The target was the Era-type G domain of GTPase Era from Bordetella avium.

Target sequence: RTGFVAIVGRPNVGKSTLTNALIGSKISIVSRKAQTTRHRIHGVLTREHEQFVFVDTPGFQTRHGGAMNRMMNRVVTQALADVDVVVHVVEAGKWSEGDAKLLPLLPKAERTILAISKIDALKSRDELFPFVAKIMAQHAYGAVVPVSATKNHQLDQLLEEIAQRLPE

Starting nanobody, numbered sequentially along the chain: QVQLVESGGGMVQPGGSLRLSCAASGFTFGDYSMSWVRRAPGKGPEWVSDILSKSGKTYYADSVKGRFTISRDNAKNTLYLQMNSLKPEDTALYYCVKRGFSGGVIKSSWGQGTQVTVSS

The predicted pose of the binder on its target:
């Protein structure tokens, strides 16, 4: 399976760290599907049965804390519709207006994964449940995966959830 | 195998009280954090309250804080929600939810819900 993956989130949630940890090595054989994309390719991860094409989508990479206007929101929404899977990254315990502003731009649940970053700062995994419950009340996700890029925690599980949603 | 059966719903006047119960079976109840979630007519799910399995620490949505109390009796495999000072806005289908991890992913199991109606 080969598919396009966008990783999105407000600044400073650990998005770049997570993306780099998932990609790891940059050397990959690029599939025909990846060669025909109109997105800028950030990196490619190839496994035995899957190829993950991580893309940079114009308008997702704002550096001004989600300072999007109505016109930019339409561009971002269309760009997200063009990828196979969107990973929405949120920092554990730190929900803000910057996170909430991304919700209307996200695809439907079956194409969207919530990744909770920086979980190594939590004293107990159980503290995730009320945090995640508040997020799930605002938007539906196909999976919720706690991760830590710096501790290399559950990156394989996140890739597995992405892989399940890639086209055959 | 996981079964969650809510009860205790009904009709009550504004300012009244109800106590919801959730009978749990098919898992080791004391090992799992539990939640109440409600769905008002024509709206999506709204989180109400959590109680954590290990610490017993409780969390509430701002809309119910001070009026609702979540509790559990692990010997009886039962989750409770005491609802006081009920308002028409509390009218909803109330679900008992088991929270946990499966394969490292957060997974939830839901009951069928019990209806609470607050009206004059």

All structures and outcomes described here were computed, and none was measured in an experiment.

Step 1 made the change K57T+F101I in the starting nanobody, which served as the first template. The predicted hold on the target was neither tighter nor looser. In CDR3, Phe101 had rested against the target's Arg125, Leu128, Phe129 and Pro146, whereas the smaller isoleucine reached only Arg125 and Phe129, so the ring's extra reach appeared dispensable. Position 57 in CDR2 had no lasting contact as either lysine or threonine. Neither substitution was kept.

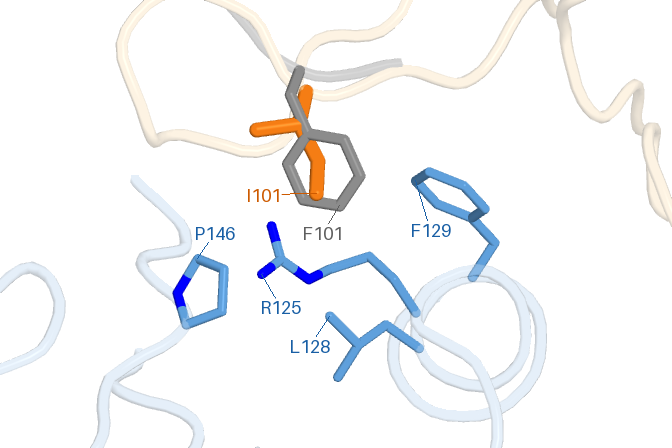
F101I beside target Arg125, Leu128, Phe129 and Pro146, with the old side chain in gray, the new one in orange and target residues in blue. Throughout, dashed lines are the polar contacts of just the one model drawn; a bond that most other predictions lack is treated as absent in the text.

When step 2 introduced S53N+F101W, the prediction was looser binding. Ser53 in CDR2 had formed a hydrogen bond to the target's Asp126, which asparagine only grazed. Trp101 met the same target residues as phenylalanine had, but the binder's Leu52 shifted from target Asp126 and Glu127 to Phe129. Either the lost bond or the bulkier ring could have been responsible, and the template stayed as it was.

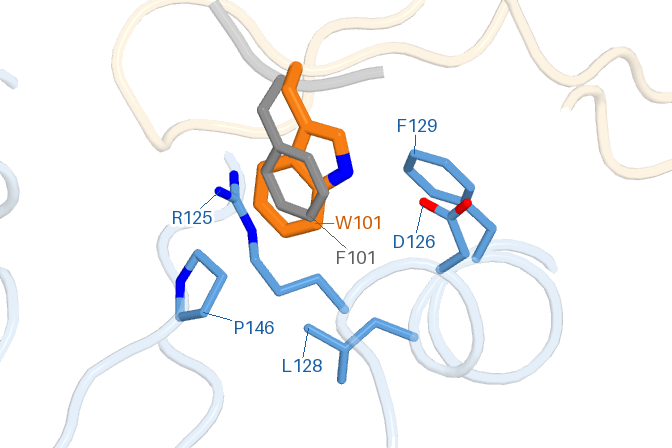
F101W with target Arg125, Asp126, Leu128, Phe129 and Pro146.

Introduced in step 3, R99E+V105H was a large setback for predicted binding. In the template's CDR3, Arg99 lay against the target's Phe129, and Val105 against its Gln157 and Glu161. The variant could not be placed reliably on the target, so there were no new contacts to explain the loss. A carboxylate beside an aromatic face and a polar ring in place of a compact aliphatic group were both plausible liabilities. The pair was discarded.

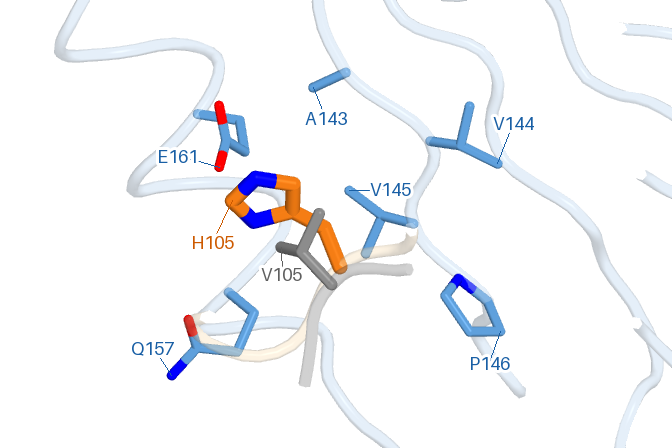
V105H with target Ala143 to Pro146, Gln157 and Glu161.

The change in step 4 was L52G+S53G, and the modelled hold stayed about the same. Removing these CDR2 side chains gave up Leu52's contact with target Asp126 and Glu127, along with Ser53's hydrogen bond to Asp126. The glycines hardly reached that aspartate, but the binder's Ser55 now bonded to it, which may have made up the difference. The template was unchanged.

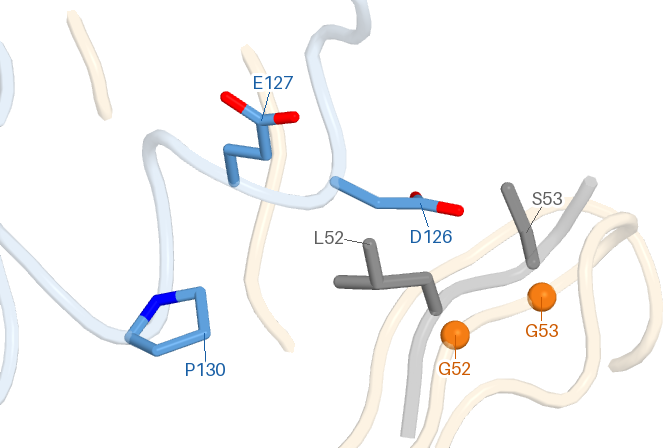
L52G+S53G with target Asp126, Glu127 and Pro130.

With R99I+F101Y in step 5, predicted binding held steady. Ile99 covered the target's Ala133 as well as Phe129, while Tyr101 retained only Pro146 of the target residues that phenylalanine had met. Elsewhere, framework Val37 reached target Ala137, and the binder's Ser53 lost its bond to Asp126. Gains and losses may have cancelled, and the pair was not carried forward.

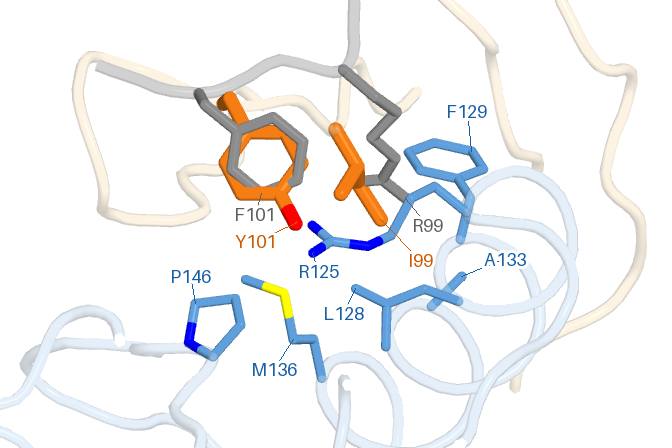
R99I+F101Y with target Arg125, Leu128, Phe129, Ala133, Met136 and Pro146.

In step 6, F101I+V105L+S108Q was an improvement for predicted binding. Leu105 kept valine's contacts with target Gln157 and Glu161 and extended to Val145 on a neighbouring strand. Gln108, also in CDR3, lay against target Met136, where serine had found no stable partner. The added reach of these longer side chains apparently outweighed Ile101 touching only Phe129 and Ser53 losing its hydrogen bond, although no single substitution could be credited. All three entered the template.

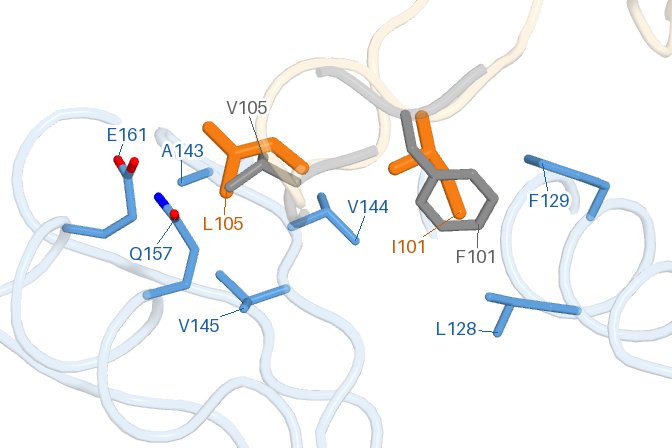
F101I+V105L with target Leu128, Phe129, Ala143 to Val145, Gln157 and Glu161.

Step 7 made the change G104Y+L105W, and the computed hold was far looser. In the template, the backbone of Gly104 formed a hydrogen bond to target Gln154, and Leu105 fitted against target Val145, Gln157 and Glu161. The variant had no trustworthy bound arrangement from which to read contacts. Two large aromatic groups may have crowded this stretch of CDR3, or the loop may have needed the backbone freedom of glycine. Both substitutions were dropped.

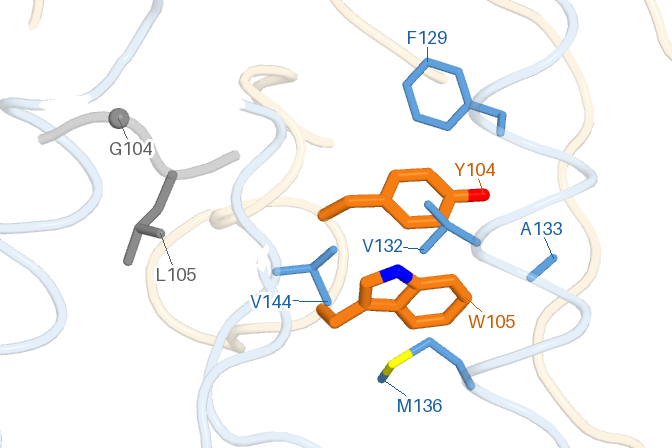
G104Y+L105W, with the old binder laid onto the new pose, beside target Phe129, Val132, Ala133, Met136 and Val144.

When step 8 introduced R99I+Q108S, binding was predicted to loosen. In this template Arg99 touched only the target's Ala133, and isoleucine added Phe129. Ser108, however, scarcely reached the target's Met136, against which glutamine had rested. The contacts pointed to the shortened side chain at 108 as the likelier cost, and the template was retained.

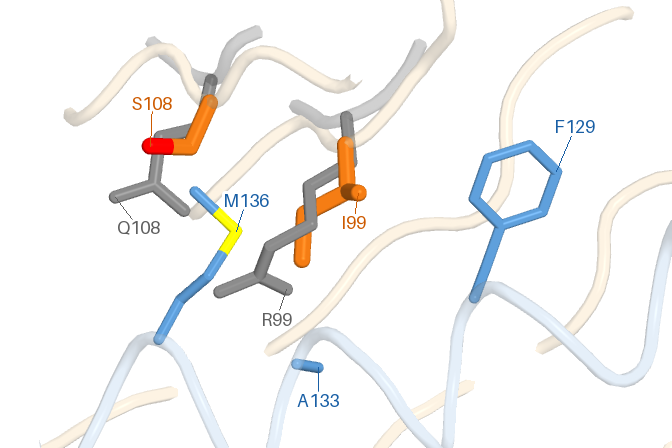
R99I+Q108S with target Phe129, Ala133 and Met136.

Introduced in step 9, R99I+K107R improved the expected binding. Ile99 again added target Phe129 to its contact with Ala133, this time with the binder's Gln108 in place. Position 107 in CDR3 had no persistent target contact before or after. The simplest reading was that a branched hydrocarbon suited this nonpolar helix face better than charged arginine, though an indirect contribution from Arg107 remained possible. Both substitutions joined the template.

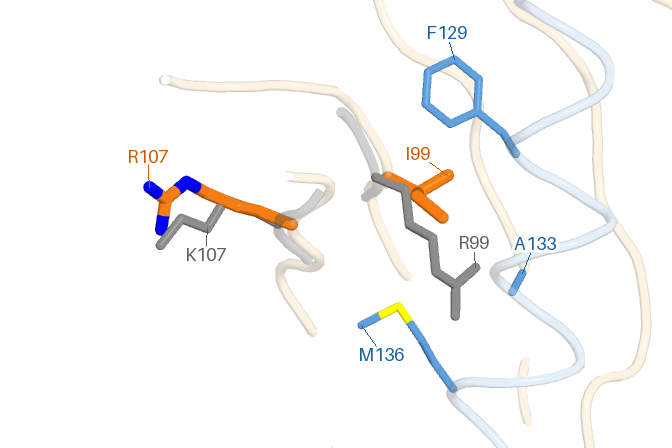
R99I+K107R with target Phe129, Ala133 and Met136.

The change in step 10 was S33G+I99N+I106M, and the predicted hold became much looser. In CDR1, glycine lost the contact that Ser33 had made with target Phe129. Asn99 gave up target Ala133 and left a polar amide against Phe129. Met106 in CDR3 preserved isoleucine's contacts with target Leu128, Val132, Val144 and Pro146, kept the backbone hydrogen bond with Val144, and added Phe129. Poorer coverage of the helix by positions 33 and 99 was a likely cause, but methionine's greater flexibility could also have mattered. None of the three was kept.

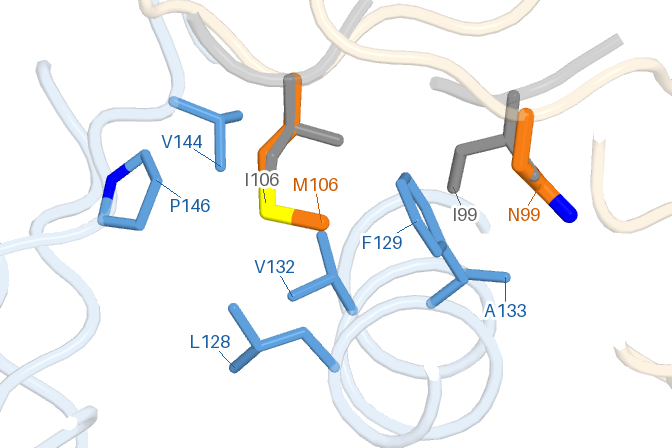
I99N+I106M with target Leu128, Phe129, Val132, Ala133, Val144 and Pro146.

With K57T+S102E in step 11, modelled binding was slightly tighter. In this template Lys57 formed a salt bridge with the target's Glu127. Threonine lost it, and the binder's Tyr59 also lost a hydrogen bond to that glutamate. Position 102 in CDR3 had no regular partner as serine or glutamate. The contacts did not explain the small gain, but the variant became the template.

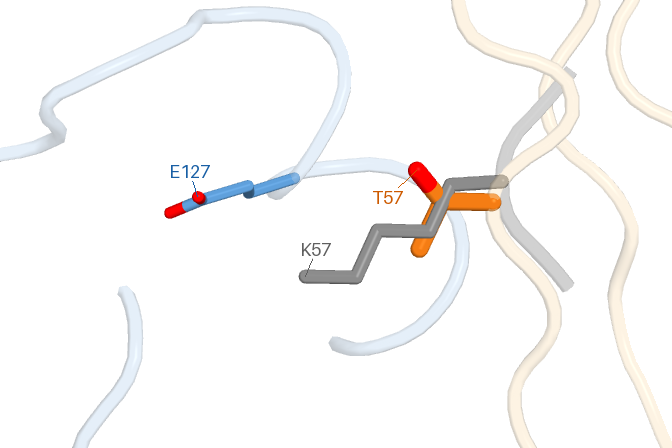
K57T with target Glu127.

In step 12, L105V+Q108P was a severe setback for computed binding. Val105 stayed against target Gln157 and Glu161 but exchanged Val145 for Ala143, while Pro108 still met Met136. The binder's Ile106 came away from target Leu128 and Pro146. Proline restricts the backbone and lacks an amide hydrogen, so it may have bent CDR3 out of its fit, with the shorter side chain at 105 possibly contributing. A new salt bridge from the binder's Arg107 to target Glu161 did not rescue the variant, which was set aside.

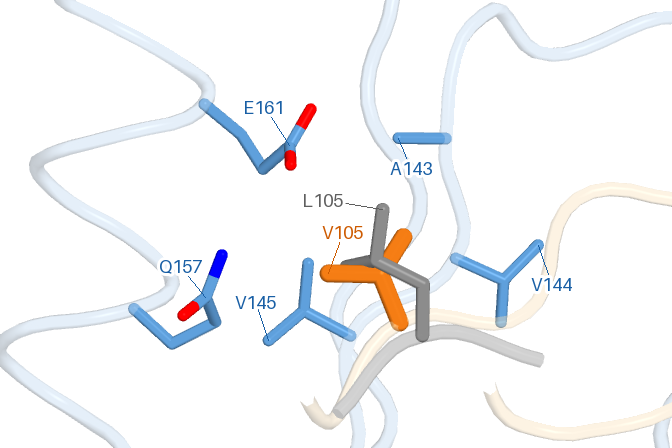
L105V with target Ala143, Val144, Val145, Gln157 and Glu161.

Step 13 made the change L52G+Q108S, and the expected hold was looser. Leu52 had leaned on target Asp126 and Pro130, whereas glycine only brushed Asp126, which gained a hydrogen bond from the binder's Ser55. Ser108 largely lost touch with target Met136, and the binder's Trp47 and Leu105 parted from Ala133 and Gln157, respectively. As in step 8, the loss of glutamine at 108 was the main suspect. The template did not change.

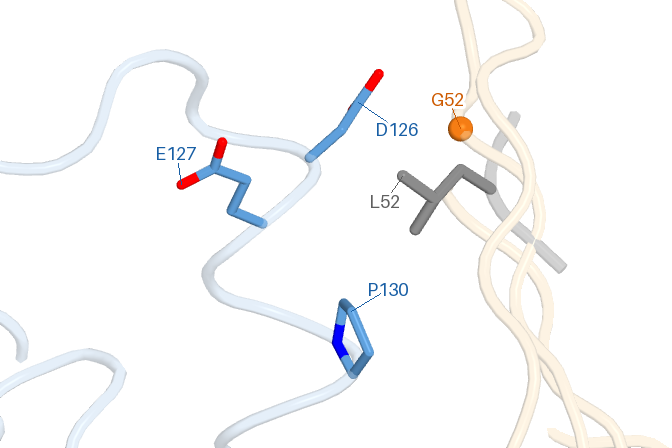
L52G with target Asp126, Glu127 and Pro130.

When step 14 introduced L52G+S53G, the prediction was tighter binding. Leu52's contacts with target Asp126 and Pro130 gave way to a glancing approach to Asp126 by both glycines. The binder's Ser55 again bonded to that aspartate, and its Ile106 gained target Phe129. The same pair had been neutral in step 4, but Ser53 then had a hydrogen bond to lose. Here it had none, so the Ser55 bond may have been a net gain. Both glycines were carried forward.

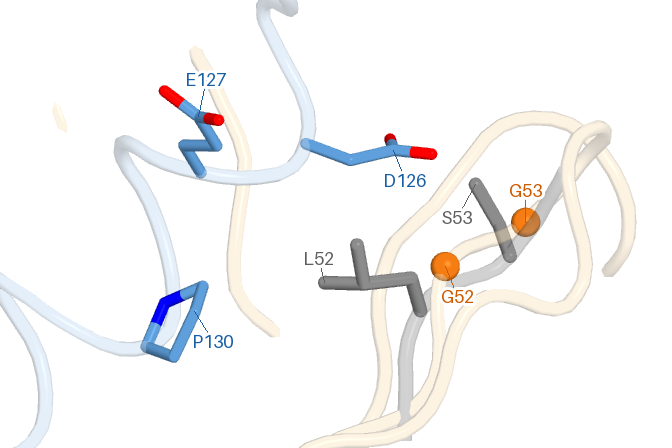
L52G+S53G beside target Asp126, Glu127 and Pro130.

Introduced in step 15, I101F+L105V was a neutral change for predicted binding. Phe101 added target Leu128 and Pro146 to isoleucine's contacts with Arg125 and Phe129, while Val105 lost target Val145 and kept Gln157 and Glu161. The two effects may have offset each other, or both may have been small. That valine was tolerated here also cast more suspicion on the proline in step 12. The template was left in place.

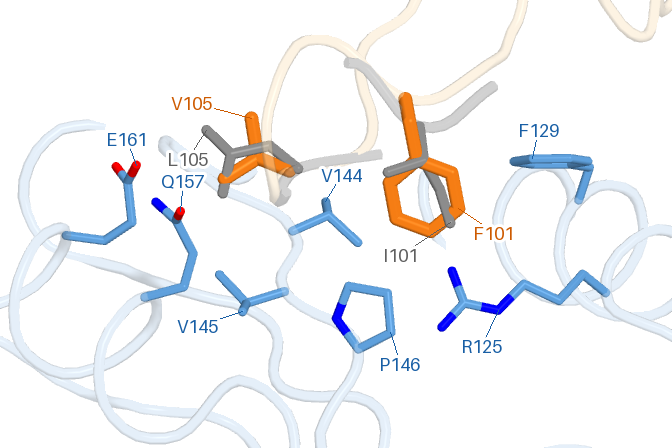
I101F+L105V with target Arg125, Phe129, Val144 to Pro146, Gln157 and Glu161.

The best design overall was the template from step 14, which carried L52G+S53G+K57T+R99I+F101I+S102E+V105L+K107R+S108Q. It was predicted to bind far better than the starting nanobody, and its interface was modelled with confidence.

Final sequence: QVQLVESGGGMVQPGGSLRLSCAASGFTFGDYSMSWVRRAPGKGPEWVSDIGGKSGTTYYADSVKGRFTISRDNAKNTLYLQMNSLKPEDTALYYCVKIGIEGGLIRQSWGQGTQVTVSS

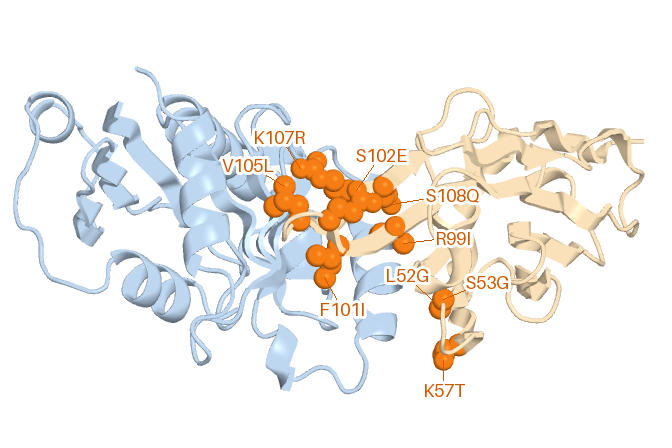
The whole final complex, with the target in pale blue, the binder in pale orange and the side chains that differ from the start as orange spheres.

The predictions favored a binder whose CDR3 laid nonpolar side chains across the target's Phe129 helix and Val144 to Pro146 strand. The binder's Ile106 spanned the two and paired with the backbone of Val144. Ile99 covered target Phe129 and Ala133, Gln108 reached Met136, and Gly104 bonded through its backbone to Gln154. There was some latitude at binder positions 101 and 105, where isoleucine with leucine did about as well as phenylalanine with valine.

Outside CDR3, the favored design kept Ser33 against target Phe129 and gathered Trp47, Asp50 and Tyr59 around target Pro130, although those last three binder residues were never varied. Glycines at 52 and 53 helped in the later template, with Ser55 bonding to target Asp126, and a salt bridge to target Glu127 was dispensable. Because substitutions always came in groups, the warnings applied to combinations. The predictions disfavored those that put glutamate or asparagine at binder position 99, bulky rings at 104 or 105, or serine or proline at 108, as well as S53N+F101W.